# Designing a minibinder against an MmcQ/YjbR family protein

The target is an MmcQ/YjbR family DNA-binding protein from Pseudomonadota.

Target sequence: MDEKSLRAWVGGWPGVVEDLKWKEVTVFSVGGRMFCACRLQGPDPGGISFRVEDERFLELTERPGFRPAPFLARAHWVNVLRPDALPVAELRALLRRSYELIRARLSKKLQRELAD

Starting binder sequence: SMTREEKKAELAKAEAILNKNKPGWEALLEYLKSKGNEKAYSIVLDGVFAFDMYIELLKEELQ

The two are predicted to dock like this:
């Protein structure tokens, strides 16, 4: 898993914008809200972080390979440090859910503008 | 919990703190990277990114 593959997965979803924060963290946003953050390169990679449903947070963070995203547990963000250890379809579905959760919190006007 | 006016004031203050200190945090990150101190680099990076998220969450509450 690399950032090129991640970009190919999420970049076509309505309204997705990519940005680089702190020169190292690639983020994907919808409506000005981040739904995915990653740092997948280098000798100490940070993995992929994303939002999950409030009711799934404990279940997911109890799984091997998942942890609360650093400092973001109360926002119900999780981190997968080694995304290659996860089935590709599962990771893609989790990212899609994060996008949907964040999109659902946008104004109704913006949500209509993104409708596809 | 904060009132709407208190959240607006907190957002403005947080953004000002971020903007004022961003060059210093970037310089610290570059220094740690140049020294190969990967653990300290990751800790600092996680912290400054969390501050970005804090600002984003304040903005969300004001929508």
């Amino acid at each position: 898993m690399d950032e090129k593959s991640l970009r190919a997965w999420v970049g076509g979803w309505p309204g997705v914008v990519e940005d680089l924060k702190w020169k190292e963290v690639t983020v994907f946003s919808v409506g000005g809200r981040m739904f995915c953050a990653c740092r997948l390169q280098g000798p100490d990679p940070g993995g992929i972080s994303f939002r999950v449903e409030d009711e799934r947070f404990l279940e997911l963070t109890e799984r091997p390979g998942f942890r609360p995203a650093p400092f973001l547990a109360r926002a119900h963000w999780v981190n997968v440090l080694r995304p290659d250890a996860l089935p590709v379809a599962e990771l893609r579905a989790l990212l899609r859910r994060s996008y949907e959760l964040i999109r659902a919190r946008l104004s109704k006007k913006l949500q209509r503008e993104l409708a596809d | 919990s904060m009132t709407r006016e208190e959240k607006k004031a907190e957002l403005a203050k947080a953004e000002a703190i971020l903007n004022k200190n961003k060059p210093g945090w970037e310089a610290l990150l570059e220094y740690l990277k140049s020294k190969g101190n990967e653990k300290a680099y990751s800790i600092v990076l996680d912290g400054v990114f969390a501050f970005d998220m804090y600002i984003e969450l304040l903005k969300e509450e004001l929508q």

Every structure and binding outcome described here is a computed prediction rather than a measurement.

## 1. L45Y

What happens when L45Y puts a tyrosine on the binder's second helix? Predicted affinity is far lower, and the starting design remains the incumbent. Leucine lies against the target's W22, V25 and R39, whereas tyrosine keeps only V25 and R39. Farther along the helix, binder E56 loses its hydrogen bond to the backbone of target M34. New polar contacts form elsewhere, but the larger ring may disturb how the helix sits.

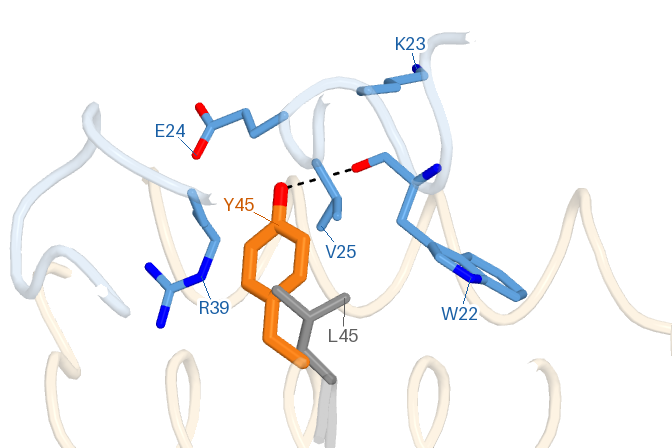
L45Y, with the old side chain in gray, the new one in orange, and target W22, K23, E24, V25 and R39 in blue. In every panel, a dashed line is a polar contact in that particular model; only those that persist from model to model count as bonds in the text.

## 2. Y41R

How does the second helix take the positive charge of Y41R? Predicted affinity is about the same, so the swap is left behind. Tyrosine only grazes target E24, while arginine forms a salt bridge with it. However, the arginine also sits near the positive target R39, and binder K33 loses its own bridge to E24. The gains and losses plausibly cancel.

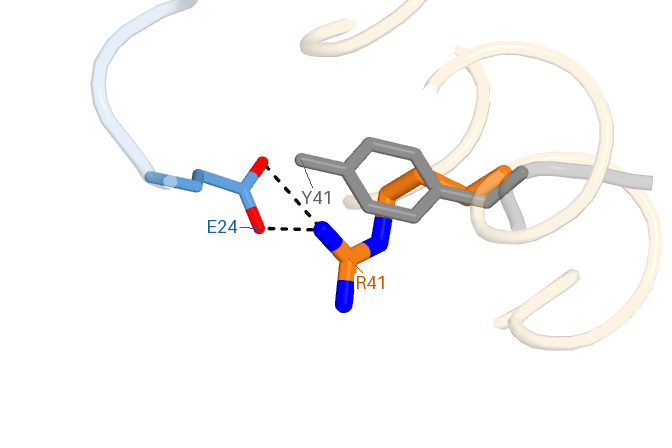
Y41R beside target E24.

## 3. K22I

Does it matter if K22I trades a charged side chain for a hydrophobic one in the first helix? By the score, the mutant is level with the incumbent, which stays. Both residues rest against target W22. The hydrocarbon part of lysine can already cover an aromatic ring, so isoleucine may have little to add.

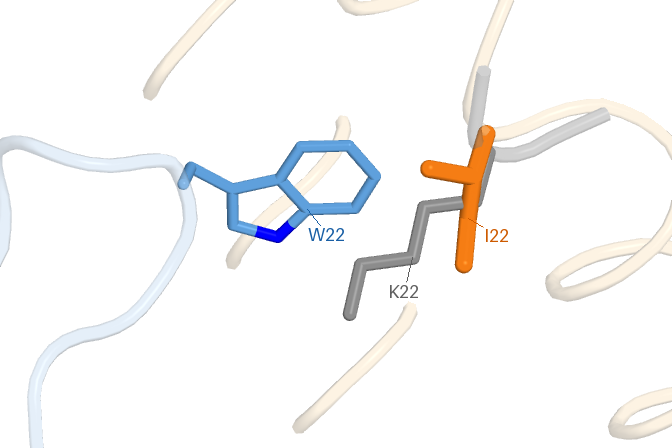
K22I next to target W22.

## 4. E60R

What does reversing a charge with E60R do near the end of the second helix? Predicted affinity hardly moves, and E60 is retained. Glutamate touches target R33 and forms a salt bridge with target R105. Arginine gives up that bridge and stays against R33 despite their like charges. The contacts alone do not explain why this costs so little.

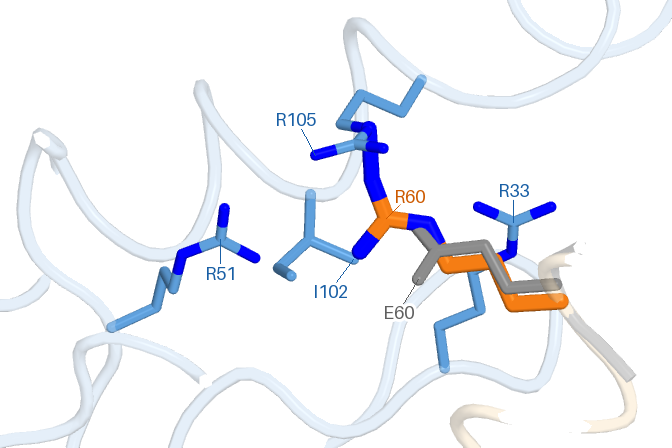
E60R among target R33, R51, I102 and R105.

## 5. G47M and D52V

Suppose G47M and D52V make the second helix more hydrophobic: what follows? The mutant is far inferior by the score and is dropped. Methionine leans on target F71, which glycine scarcely reaches, while neighboring binder D46 loses contact with target P70 and F71. Valine touches target W22 but cannot reproduce aspartate's hydrogen bond to it. Losing that bond is a plausible cost, although the swaps cannot be judged separately.

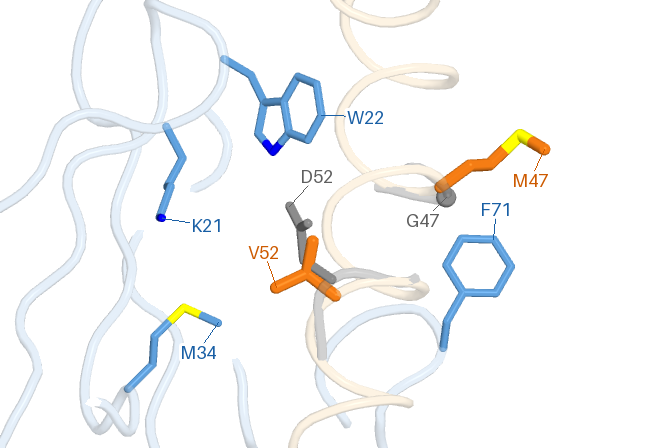
D52V and G47M with target K21, W22, M34 and F71.

## 6. A50V and D52F

How do A50V and D52F fare on the same stretch of helix? Predicted affinity is much lower, and neither is kept. Valine meets target F71, as alanine does. Phenylalanine spreads across target K21, W22, V27 and M34, but the hydrogen bond to W22 disappears, and binder K22 and L45 lose touch with that ring. Both mutants lacking D52 do badly, which suggests that its polar group matters, though each carries a second swap.

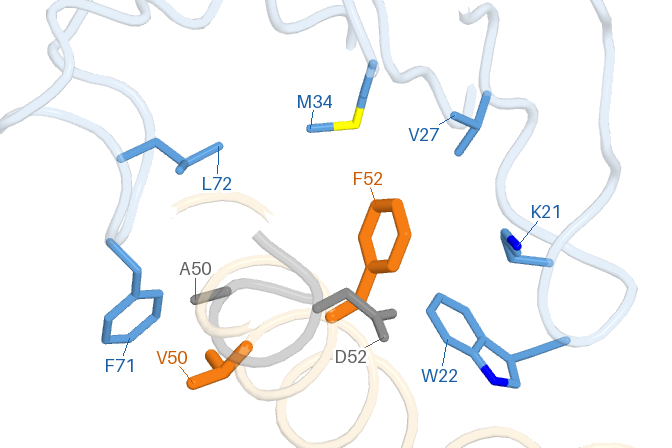
D52F and A50V with target K21, W22, V27, M34, F71 and L72.

## 7. V48W

What comes of V48W, a large aromatic side chain midway along the second helix? By the score it is greatly inferior, so valine stays. Either residue contacts target W22, but with tryptophan present, binder L18, K22 and W25 all lose their contact with it. The added bulk seems to displace the target's ring from its seat against the first helix.

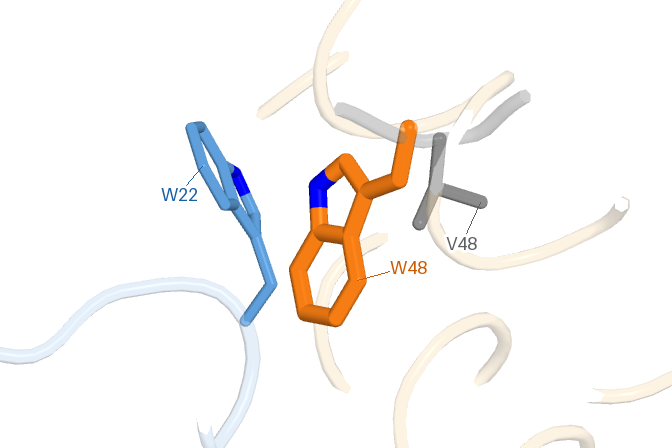
V48W alongside target W22.

## 8. E26Q

What is the effect of removing a negative charge from the first helix with E26Q? Predicted affinity is essentially unchanged, as is the incumbent. Glutamine keeps glutamate's contact with target W22 and also reaches target K23, while binder Y41 gains a hydrogen bond to target E24. The similar shapes of the two side chains may matter more here than their charge.

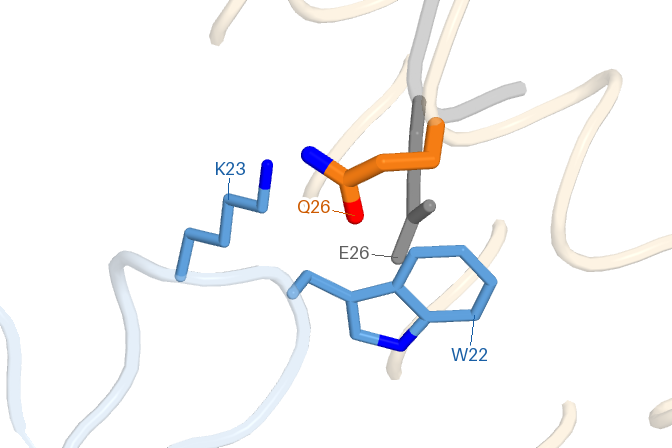
E26Q near target W22 and K23.

## 9. L29I

Does moving a side-chain branch, as L29I does in the first helix, make a difference? Predicted affinity is higher, and this mutant becomes the incumbent. Both isomers lie against target W22. Around them, binder K33 gains packing against target E24 and P43, binder Y41 hydrogen-bonds to E24, and binder L45 lets go of target W22 and V25. Branching closer to the backbone may subtly reseat the interface, but no single contact clearly explains the gain.

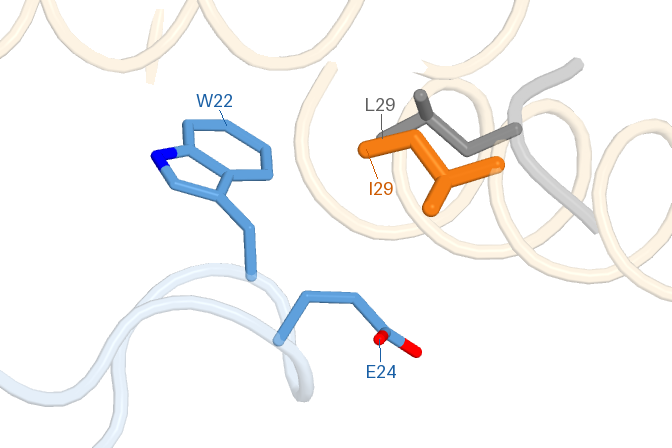
L29I with target W22 and E24.

## 10. Y41H and E56Q

With I29 in place, what do Y41H and E56Q do toward opposite ends of the second helix? The pair is superior by the score, and both swaps join the incumbent. The smaller histidine preserves tyrosine's hydrogen bond to target E24 while shedding its packing against target E24, R39 and P43. Glutamine, like glutamate, touches target R33 and M34 and hydrogen-bonds to the M34 backbone, so those contacts need no charge. The contacts offer no clear reason for the gain, and neither swap can take the credit alone.

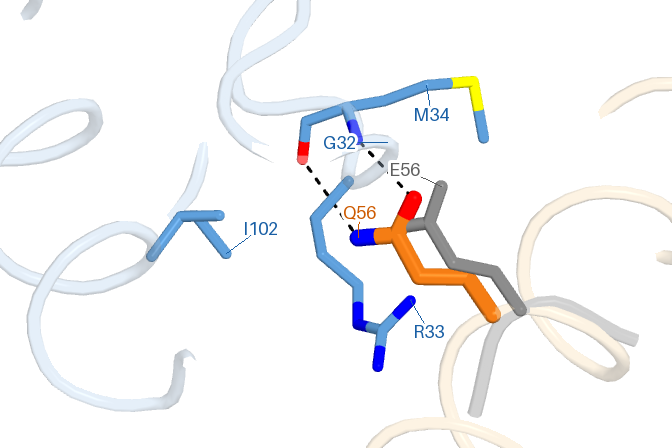
E56Q near target G32, R33, M34 and I102.

## 11. V48Q

How does a polar side chain, introduced by V48Q, suit the middle of the second helix? Predicted affinity is far lower, and the incumbent stands. Glutamine still touches target W22, and little else changes. Its amide may be costly to bury beside the ring without a hydrogen-bond partner. Taken with V48W, this suggests that the position needs a residue both compact and nonpolar.

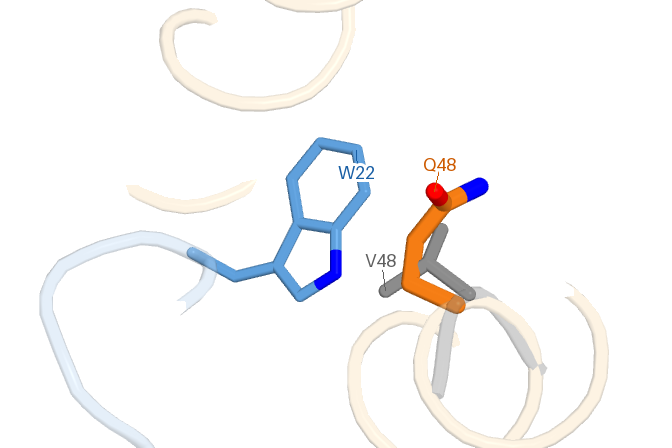
V48Q beside target W22.

## 12. F49A

What if F49A cuts the next residue down to a methyl group? This mutant has higher predicted affinity and takes over as the incumbent. Phenylalanine occupies a hydrophobic patch formed by target M34, A37, L72 and W77, whereas alanine touches only target V25. Elsewhere, target R39 exchanges a hydrogen bond from binder S42 for a salt bridge with binder D46, and binder E38 no longer sits near the like-charged target D44. Removing the ring may let the helix settle into better charge pairing, with binder M53 covering the patch.

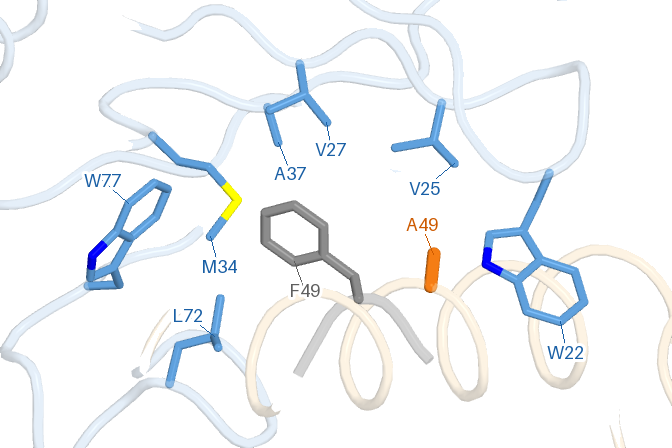
F49A amid target W22, V25, V27, M34, A37, L72 and W77.

## 13. W25L

What happens when W25L removes an aromatic ring from the first helix? The mutant and the incumbent are comparable by the score, so the swap is not adopted. Leucine takes over tryptophan's contact with target W22, and the other contacts hold. A medium-sized hydrophobic side chain appears sufficient here.

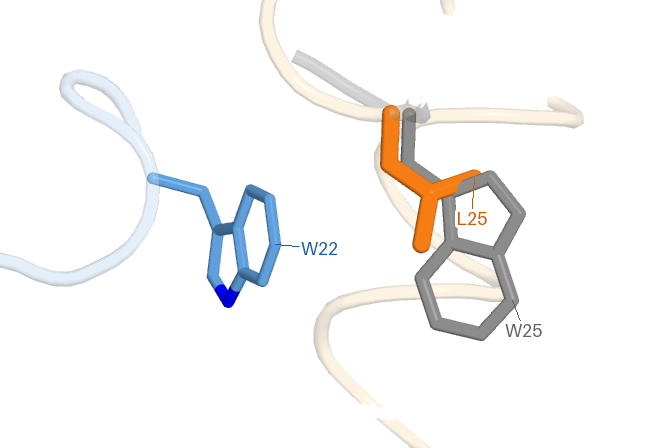
W25L next to target W22.

## 14. K33R and M53V

How does the design respond to K33R in the first helix together with M53V in the second? It is markedly inferior by the score, and both swaps are discarded. Arginine maintains lysine's salt bridge to target E24. Valine keeps methionine's contacts with target L72 and W77 but falls short of target M34 and A37. The bridge from binder D46 to target R39 also goes, and binder E38 again approaches target D44. An underfilled hydrophobic patch is a reasonable suspect, though K33R may contribute.

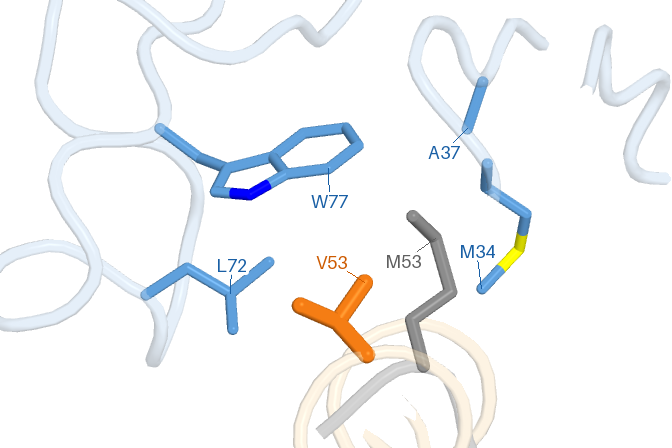
M53V facing target M34, A37, L72 and W77.

## 15. L45Y and M53F

Where do two aromatic swaps on the second helix, L45Y and M53F, leave the design? Its predicted affinity is much lower, so the incumbent holds. Leucine touches target E24 and R39, while tyrosine hydrogen-bonds to the target backbone at W22, E24 and V25. Compared with methionine, phenylalanine adds target K21, V25 and V27 but loses W77. Meanwhile, binder W25 parts from target W22, and binder H41 loses its bond to E24. The rings may make their contacts at their neighbors' expense. Since L45Y alone does badly in the starting design, M53F cannot be assigned the blame.

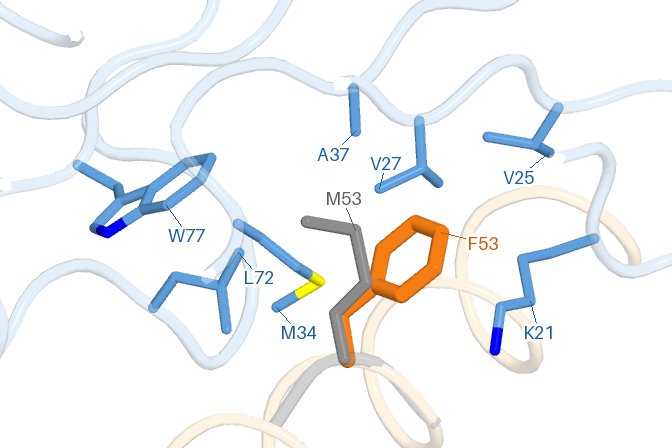
M53F among target K21, V25, V27, M34, A37, L72 and W77.

## 16. S42K

What does the long, positive side chain of S42K do early in the second helix? It leaves predicted affinity about where it was, and serine stays. Serine hydrogen-bonds to target D44, whereas lysine lies along D44 and bonds to the backbone of target P45. Lysine also comes close to target R39, whose like charge may offset any benefit.

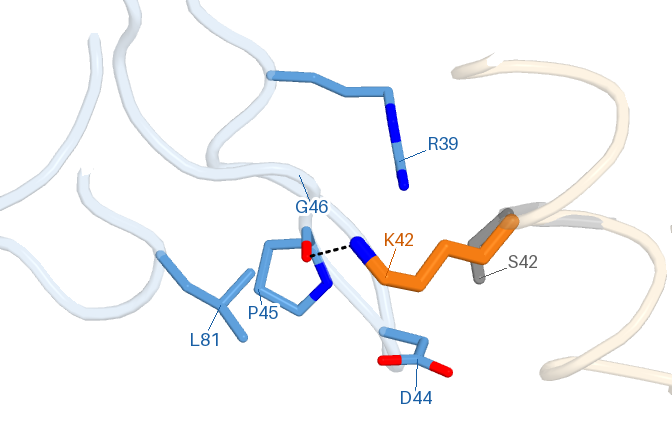
S42K with target R39, D44, P45, G46 and L81.

## What the predictions favor

The best design overall carries L29I, Y41H, F49A and E56Q. Its predicted affinity is far higher than that of the starting design, and its interface is modelled with confidence.

Final binder sequence: SMTREEKKAELAKAEAILNKNKPGWEALIEYLKSKGNEKAHSIVLDGVAAFDMYIQLLKEELQ

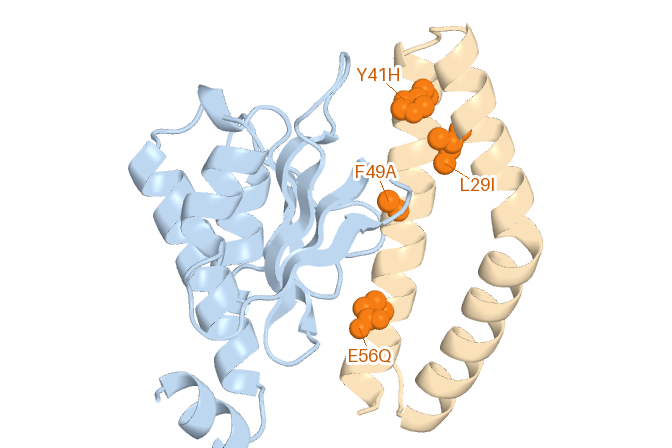
The final complex, with the target in pale blue, the binder in pale orange, and the side chains that differ from the start as orange spheres.

The predictions favor a binder that cradles target W22 between its helices, using L18, K22, W25, E26, I29 and V48. Binder positions 22, 25 and 26 tolerate swaps that preserve this contact. Position 29 favors isoleucine over leucine, and position 48 favors compact, nonpolar valine over a bulky or polar residue. Binder D52 seems worth keeping for its hydrogen bond to target W22 and salt bridge to target K21, though the evidence comes from paired swaps.

At the target's hydrophobic patch of M34, A37, L72 and W77, the favored arrangement is a long, flexible methionine at binder position 53 with a small alanine at 49. Binder A50, F51 and Y54 cover nearby target F71. Polar side chains complete the interface: binder K33 and H41 pair with target E24, binder S42 with target D44, and binder D46 with target R39, while binder Q56 and E60 lie by target M34 and R33.

New positive charges at binder positions 41, 42 and 60 bring no predicted benefit. The changes to avoid are tyrosine at 45, tryptophan or glutamine at 48 and, less certainly, hydrophobic replacements for D52 or valine or phenylalanine in place of M53. On this surface, the predictions appear to reward side chains that leave their neighbors well seated, even when a larger one would touch more of the target.